# Side-chain changes in an antibody Fv modelled against a Fusobacterium glutaredoxin domain

The starting design is an antibody Fv that sits on a patch of helix and loop in a glutaredoxin domain-containing protein from Fusobacterium. All structures and outcomes here are computed predictions, and none has been measured.

Target: MIKVYGKENCSKCTSLKGILTNRNIEFEYIEDVKTLMIVASKARIMSAPVIEYNDTVYSMEAFLKVI

Starting design: VH: QVQLVQSGAEVKKPGSSVKVSCKASGGTFSNYAINWVRQAPGQGLEWMGGIYPINGNTNYAQKFQGRVTITADKSTSTAYMELSSLRSEDTAVYYCARTSDDDSEFFPPMDVWGQGTTVTVSS VL: QSVLTQPPSASGTPGQRVTISCSGSSSNIGGFYVNWYQQLPGTAPKLLIYDNNKRPSGVPDRFSGSKSGTSASLAISGLQSEDEADYYCAAWDSSLFSWVFGGGIKLTVL

This is the structural model for those sequences.
Amino acid sequence: MIKVYGKENCSKCTSLKGILTNRNIEFEYIEDVKTLMIVASKARIMSAPVIEYNDTVYSMEAFLKVI
Amino acid sequence: QVQLVQSGAEVKKPGSSVKVSCKASGGTFSNYAINWVRQAPGQGLEWMGGIYPINGNTNYAQKFQGRVTITADKSTSTAYMELSSLRSEDTAVYYCARTSDDDSEFFPPMDVWGQGTTVTVSS
Amino acid sequence: QSVLTQPPSASGTPGQRVTISCSGSSSNIGGFYVNWYQQLPGTAPKLLIYDNNKRPSGVPDRFSGSKSGTSASLAISGLQSEDEADYYCAAWDSSLFSWVFGGGIKLTVL
């Protein structure tokens, strides 16, 4: 399961949702800033969105390379 | 221009609580985090916690967990910080500060600061 | 003790270049952007440098920032008397889940 952690007013988050939808890729979208900050801080990722896939946490740019 | 205006100075007895307000003007309140940073006399800056007013989520520094409560009222564009069980060591200037307006950044800098509120705790 | 380490003071004369250091760890400066705040005597802090090396609108280009590994530097060229202030580095810390600051450095302009 792909989990996308995003926030409100996030243009990259909107773009990623669009990319995944257009490719018919199933994902869960989680929009809770506290959860996002915890996941991002542990992974040392400095911007939204943050993606959890196959037990690995990715930035958007890194995630797009593996799908 | 965005401005943050804080409530006036407070003199408090040990064991009491203080609630400082921080009113935002000239910008969109709900899209920014509001942070609270204090500075004891002659000392450096210390982050206490912050709030995202859009959803009310808070984060607190471990040192202040259980003593600090940060809230926001979107209808008045005002954030509040309440510190309980005051001690003389809590004598400080308390600042509110908002983050920059970067829609993709998790940890944006504090780009606008209030004028500070002096809280004196003495018996 | 502050989480980020800065020397307590620095000095320079008008026109000189001064470099102010900030030392951290992999949990803060090593993994996250460094910001710099200027605090003039009796005033609130003001954002001076963000995201390691960027200047907000209204900050002169004689202020510059850099980062290498777990250390950061603020450089002030063409030093002016109004630059006399306290300077704080700041970063997010993933171990503490908090913003952390340096202890501040008092810059004196002689």
């Amino acid at each position: 399961m792909i989990k996308v952690y995003g926030k409100e007013n996030c243009s990259k988050c909107t773009s990623l949702k669009g990319i995944l939808t257009n490719r018919n890729i199933e994902f869960e979208y989680i929009e809770d800033v506290k959860t996002l900050m915890i996941v991002a801080s542990k992974a040392r990722i400095m911007s939204a969105p943050v993606i959890e896939y196959n037990d690995t946490v990715y930035s958007m740019e890194a995630f797009l390379k593996v799908i | 221009q965005v401005q943050l205006v804080q409530s006036g100075a407070e003199v408090k007895k040990p064991g009491s609580s203080v609630k400082v307000s921080c009113k935002a003007s000239g910008g969109t309140f709900s899209n920014y985090a509001i942070n609270w940073v204090r500075q004891a006399p002659g000392q450096g800056l210390e982050w206490m916690g912050g709030i995202y007013p859009i959803n009310g989520n808070t984060n607190y520094a471990q040192k202040f967990q259980g003593r600090v409560t940060i809230t926001a009222d979107k209808s008045t564009s005002t954030a509040y910080m309440e510190l309980s069980s005051l001690r003389s060591e809590d004598t400080a200037v308390y600042y509110c500060a908002r983050t920059s307006d970067d829609d993709s950044e998790f940890f944006p800098p504090m780009d606008v600061w209030g004028q500070g509120t002096t809280v004196t705790v003495s018996s | 003790q502050s989480v980020l380490t800065q020397p307590p003071s620095a000095s320079g004369t008008p026109g000189q270049r001064v470099t102010i250091s900030c030392s951290g760890s992999s949990s803060n400066i090593g993994g996250f952007y460094v910001n710099w705040y200027q605090q003039l005597p009796g005033t609130a802090p003001k954002l001076l440098i963000y995201d390691n090396n960027k200047r907000p609108s209204g900050v002169p280009d004689r202020f510059s920032g850099s980062k290498s590994g777990t250390s950061a530097s603020l450089a002030i060229s063409g030093l002016q008397s109004e630059d006399e202030a306290d300077y704080y580095c700041a970063a997010w810390d993933s171990s503490l889940f908090s913003w952390v600051f340096g202890g501040g450095i008092k810059l004196t302009v002689l």

Numbering is sequential along each chain. In CDR-H3, VH Asp103 and Ser104 hydrogen-bond to the target around Lys7, Ser11 and Ala48, while VH Phe106 lies among target Leu36, Ala40, Met46, Ser47, Ala48 and Val50. CDR-H2 meets target Asp32 to Lys34, and VL aromatic side chains cover target Met37, Ile38, Ser41, Arg44 and Met46. Each step is compared with the baseline, the best design up to that point.

## 1. VH N59I and F107S

VH Asn59 rests against target Met37, and VH Phe107 against Ser41 and Met46. With N59I and F107S, the design ranks worse. It cannot be placed reliably on the target. Losing the ring plausibly leaves a gap, although neither change is tested alone.

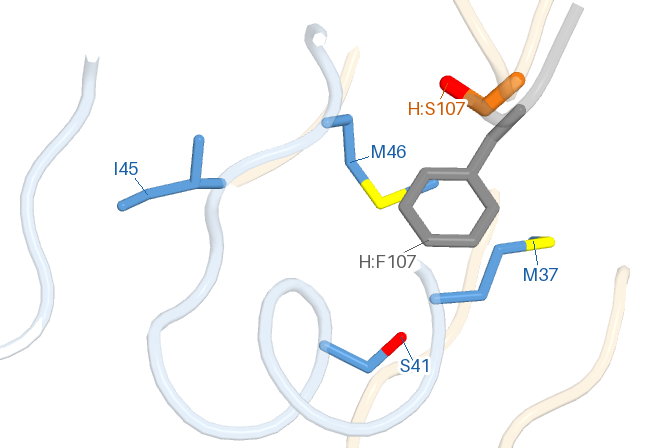
VH F107S near target Met37, Ser41 and Met46, with the old side chain gray, the new one orange and target residues blue. Dashes in these pictures mark polar contacts in a single prediction; the description keeps to bonds found in a majority of the models.

## 2. VH E105I and VL W92S

VH Glu105 grazes target Lys7, Met46 and Ser47, whereas VL Trp92 covers Met37 and hydrogen-bonds to Ser41. Combining E105I with W92S gives a worse ranking. The modelled arrangement is uncertain. Tryptophan has the more substantial contacts, so its removal is the likelier cause.

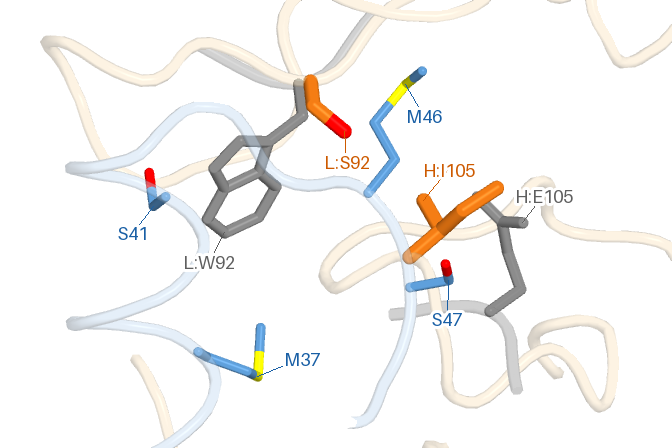
VH E105I and VL W92S, overlaid on the earlier pose, near target Met37, Ser41, Met46 and Ser47.

## 3. VH Y52F and S104G

Y52F removes the hydroxyl from VH Tyr52, which contacts target Val33. S104G removes the side chain of VH Ser104, a residue that touches target Lys12 and shares a backbone hydrogen bond with Ala48. The pair ranks better and becomes the baseline.

VH Phe52 reaches target Met37 as well as Val33, and VH Gly104 bonds to the backbones of both Asn9 and Ala48. VH Asp101 gains a salt bridge to target Lys7 and a backbone hydrogen bond to Asn9, while VH Asp102 gains one to Lys7. Contacts from VH Asn31, Ile54 and Asn59 fade. Glycine may let the loop settle closer, though Phe52 could also contribute.

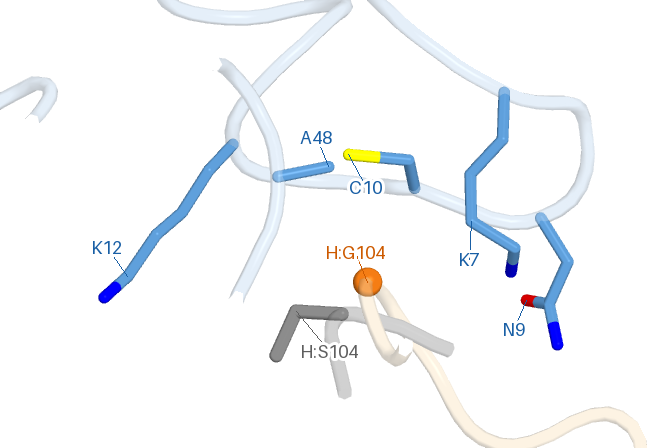
VH S104G beside target Lys7, Asn9, Lys12 and Ala48.

## 4. VH F52M and G104P

F52M replaces the VH ring lying on target Val33 and Met37, and G104P replaces the glycine bonded to Asn9 and Ala48. This variant ranks far worse. No dependable complex emerges. Proline restricts the backbone and lacks an amide hydrogen, so it probably disrupts those bonds, but methionine's share is unknown.

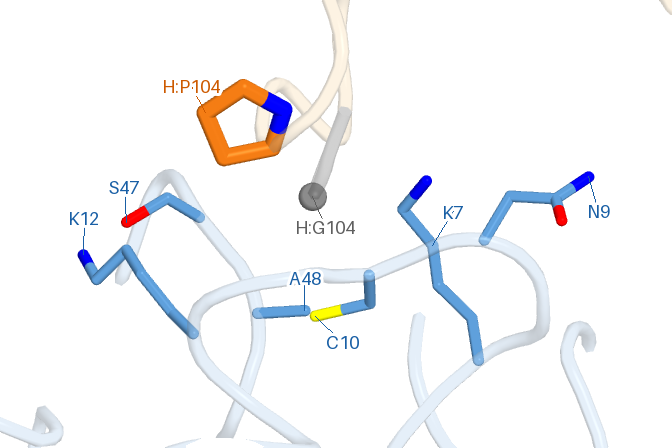
VH G104P beside target Lys7, Asn9 and Ala48.

## 5. VL S27D and G31K

S27D and G31K add charges where VL Ser27 skims target Arg44 and VL Gly31 skims Arg44 and Met46. The result ranks far worse than the baseline. Its placement is unreliable, so contacts offer no explanation. Lysine might crowd the loop or repel target Arg44.

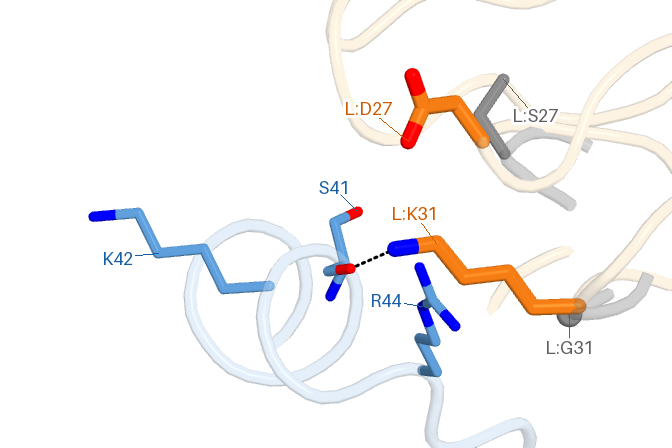
VL S27D and G31K near target Ser41, Lys42 and Arg44.

## 6. VH N31K and VL S94E

VH Asn31 has only glancing contact with target Glu8, as does VL Ser94 with Ser41 and Arg44. After N31K and S94E the design ranks about the same, and neither change is kept. VH Lys31 finds no steady partner, while VL Glu94 leans on target Ser41. These peripheral charges may remain largely in solvent.

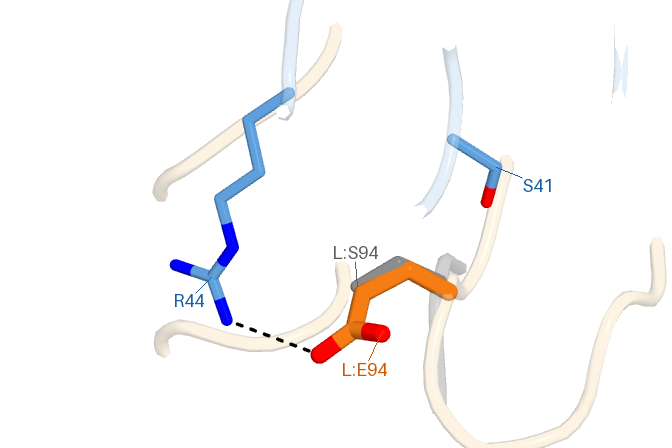
VL S94E beside target Ser41 and Arg44.

## 7. VH T58A and VL F32V

T58A shortens VH Thr58, whose backbone hydrogen-bonds to target Lys34, and F32V shrinks VL Phe32, which lies against Ser41 and Arg44. Together they rank worse. The complex is poorly defined. Alanine can in principle retain a backbone bond, so the lost ring is the stronger suspect.

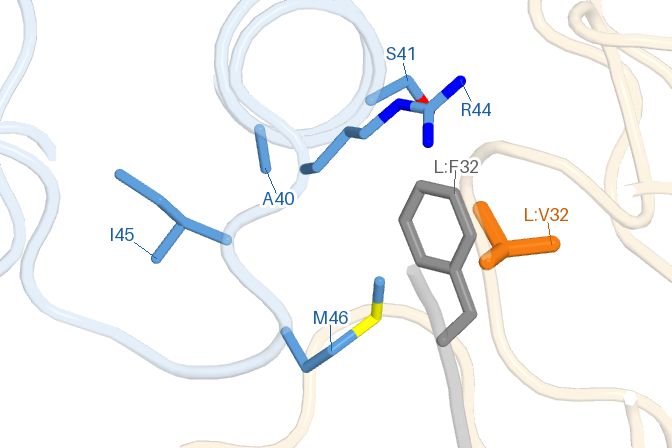
VL F32V near target Ser41, Arg44 and Met46.

## 8. VH N57S

VH Asn57 rests on target Lys34. N57S, made alone, ranks better and is carried forward. VH Ser57 only brushes target Asp32, Val33 and Lys34, and VL Trp92 gains packing against Ser41. The smaller side chain may ease crowding and let the Fv seat more comfortably.

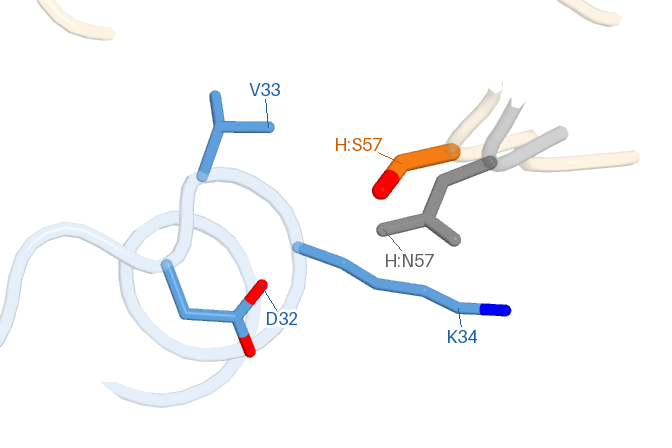
VH N57S beside target Asp32, Val33 and Lys34.

## 9. VH G104P and VL S94G

In this baseline, VH Gly104 bonds to target Asn9 and Ala48, and VL Ser94 hydrogen-bonds to Arg44. The design carrying G104P and S94G ranks worse.

Those bonds disappear, leaving VH Pro104 just grazing target Lys7 and VL Gly94 grazing Ser41. The backbone bonds from VH Asp101 and Asp102 also go, as does the packing of VL Trp92 against target Ser41. Proline probably distorts its neighbours in the loop, though the VL change may add to the cost.

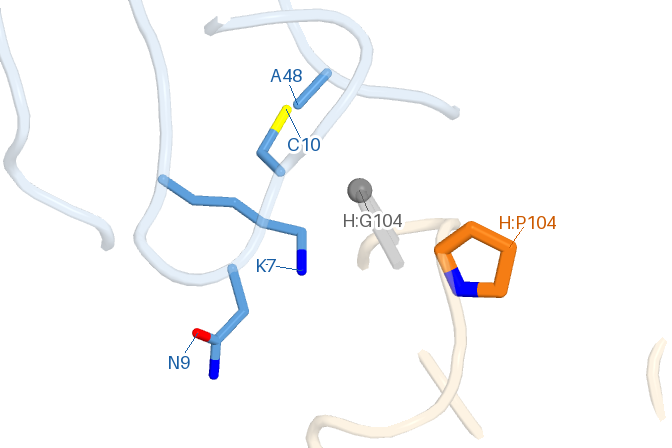
VH G104P near target Lys7, Asn9, Cys10 and Ala48.

## 10. VH G104A

G104A adds only a methyl group to the VH glycine that bridges target Asn9 and Ala48. It ranks worse. VH Ala104 keeps the Ala48 bond but loses Asn9. VH Asp101 loses its Lys7 salt bridge and Asn9 backbone bond, and VH Asp103 its bond to the Ser11 backbone, although VH Glu105 gains a backbone bond to target Lys7. This isolated change suggests that even a small side chain disturbs the loop's fit.

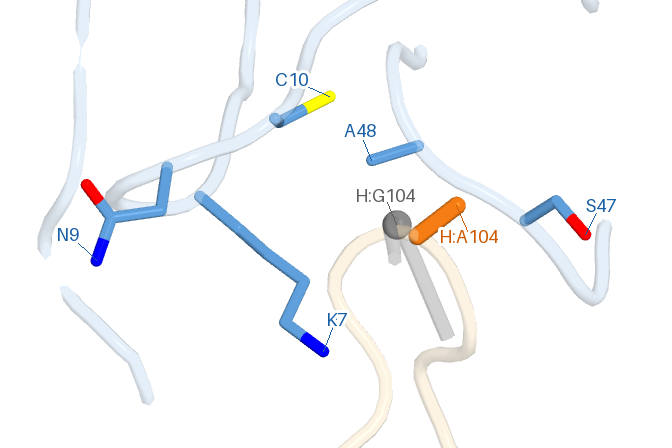
VH G104A beside target Lys7, Asn9, Ser47 and Ala48.

## 11. VH G104P and VL F32Y

G104P replaces the VH glycine bonded to target Asn9 and Ala48, while F32Y adds a hydroxyl to the VL ring against Ser41 and Arg44. The combination ranks far worse. Its position on the target is unresolved. Every Pro104 variant so far ranks below its baseline, which implicates proline without clearing tyrosine.

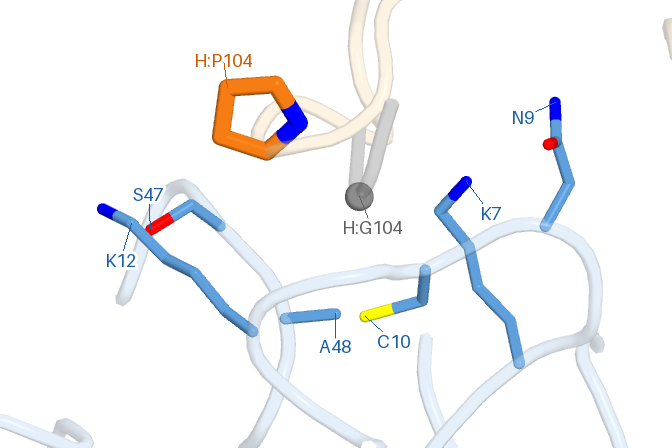
VH G104P near target Asn9, Lys12, Ser47 and Ala48.

## 12. VH N55D and F106I

VH Asn55 lightly touches target Asp32 and Val33. VH Phe106 sits among target Leu36, Ala40, Ile45 to Ala48, and Val50, with a backbone bond to Met46. With N55D and F106I the design ranks far better, and both enter the baseline.

VH Ile106 keeps that bond and most of the packing, giving up target Ile45 and Val50 and adding Met37. VL Trp92 loses its packing against Ser41. VH Asp55 lies near the like-charged target Asp32, which would normally be unfavorable. A compact, branched side chain may suit the hydrophobic pocket better, but the contacts do not clearly explain so large a gain.

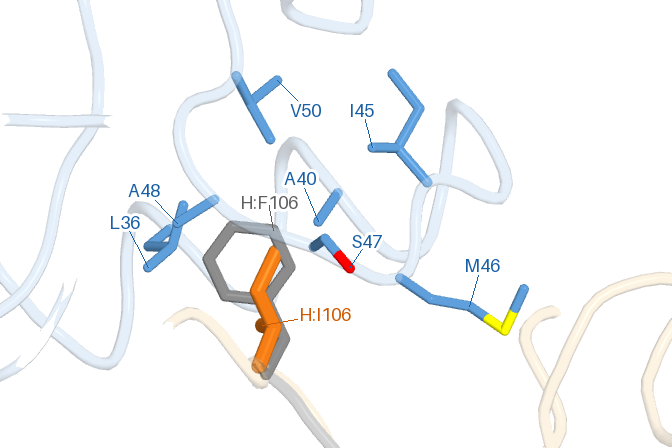
VH F106I among target Leu36, Ala40, Met46, Ala48 and Val50.

## 13. VH T58E and F107V

VH Thr58 bonds through its backbone to target Lys34, and VH Phe107 now covers Met37, Ala40 and Ser41. T58E with F107V ranks far worse. VH Glu58 preserves the bond, but VH Val107 scarcely reaches target Met37. VL Ser94 gains contact with Ser41. The loss of aromatic packing on the target helix is the likelier cause.

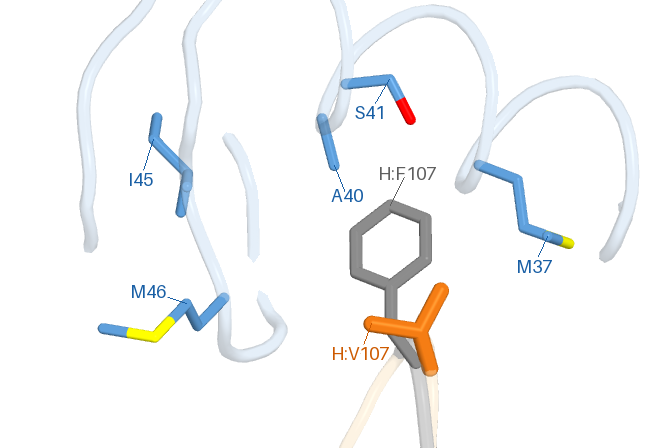
VH F107V beside target Met37, Ala40 and Ser41.

## 14. VH N59G

N59G removes the side chain of VH Asn59, now in marginal contact with target Lys34 and Met37. The variant ranks about level with the baseline and is not adopted. VH Gly59 makes no lasting target contact, suggesting that this side chain contributes little.

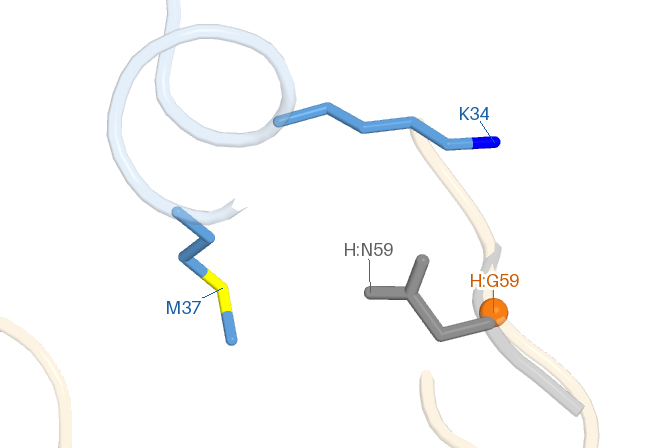
VH N59G near target Lys34 and Met37.

## 15. VH F107W and VL F32M

F107W enlarges the VH ring on target Met37, Ala40 and Ser41, and F32M replaces the VL ring on Ser41, Arg44 and Met46. The ranking is worse. VH Trp107 adds target Met46, but VL Met32 retains only Arg44, and VH Ile106 loses Ala40. Tryptophan may displace its neighbour, methionine may cover too little surface, or both.

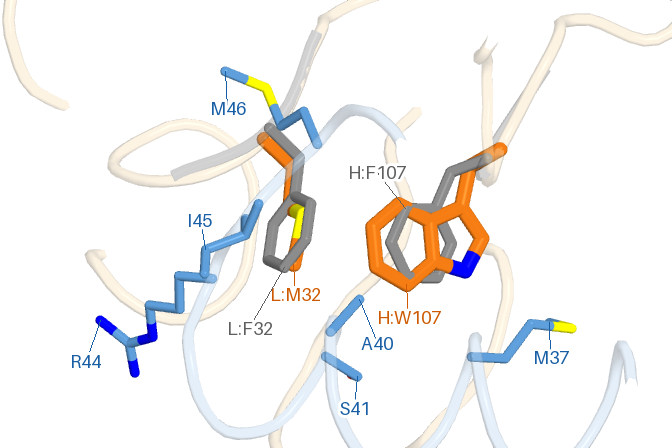
VH F107W and VL F32M near target Met37, Ala40, Ser41, Arg44 and Met46.

## The best design and what the target favors

The best design comes from step 12 and carries VH Y52F, N55D, N57S, S104G and F106I, with VL unchanged. It ranks far better than the start, and its interface is predicted with confidence.

Final design: VH: QVQLVQSGAEVKKPGSSVKVSCKASGGTFSNYAINWVRQAPGQGLEWMGGIFPIDGSTNYAQKFQGRVTITADKSTSTAYMELSSLRSEDTAVYYCARTSDDDGEIFPPMDVWGQGTTVTVSS VL: QSVLTQPPSASGTPGQRVTISCSGSSSNIGGFYVNWYQQLPGTAPKLLIYDNNKRPSGVPDRFSGSKSGTSASLAISGLQSEDEADYYCAAWDSSLFSWVFGGGIKLTVL

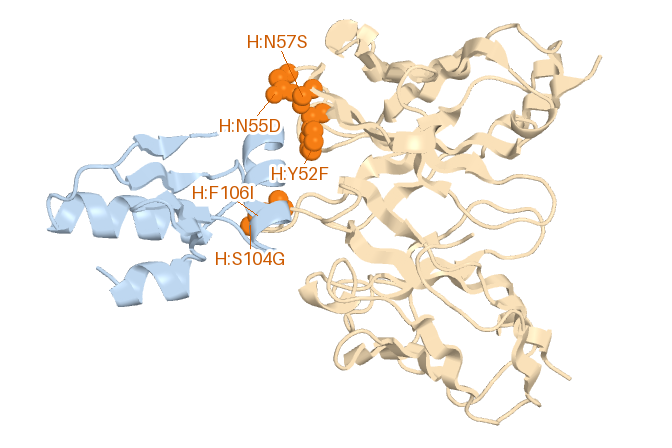
The final complex, with the target pale blue, the binder pale orange and side chains that differ from the start as orange spheres.

The predictions favor glycine at VH 104, bonded to the backbones of target Asn9 and Ala48, with VH Asp101 to Asp103 engaging Lys7, Asn9 and Ser11. They also favor hydrophobic cover from target Leu36 to Ala48, supplied by isoleucine at VH 106, phenylalanine at VH 107 and VL 32, and tryptophan at VL 92. These packing preferences rest on paired changes, as do VH Phe52 and Asp55. Near target Lys34, a small serine suits VH 57, while VH 31, VH 59 and VL 94 appear more tolerant.

The predictions argue against alanine or proline at VH 104, against shrinking the aromatic side chains at VH 107, VL 32 and VL 92, and against introducing aspartate at VL 27 together with lysine at VL 31.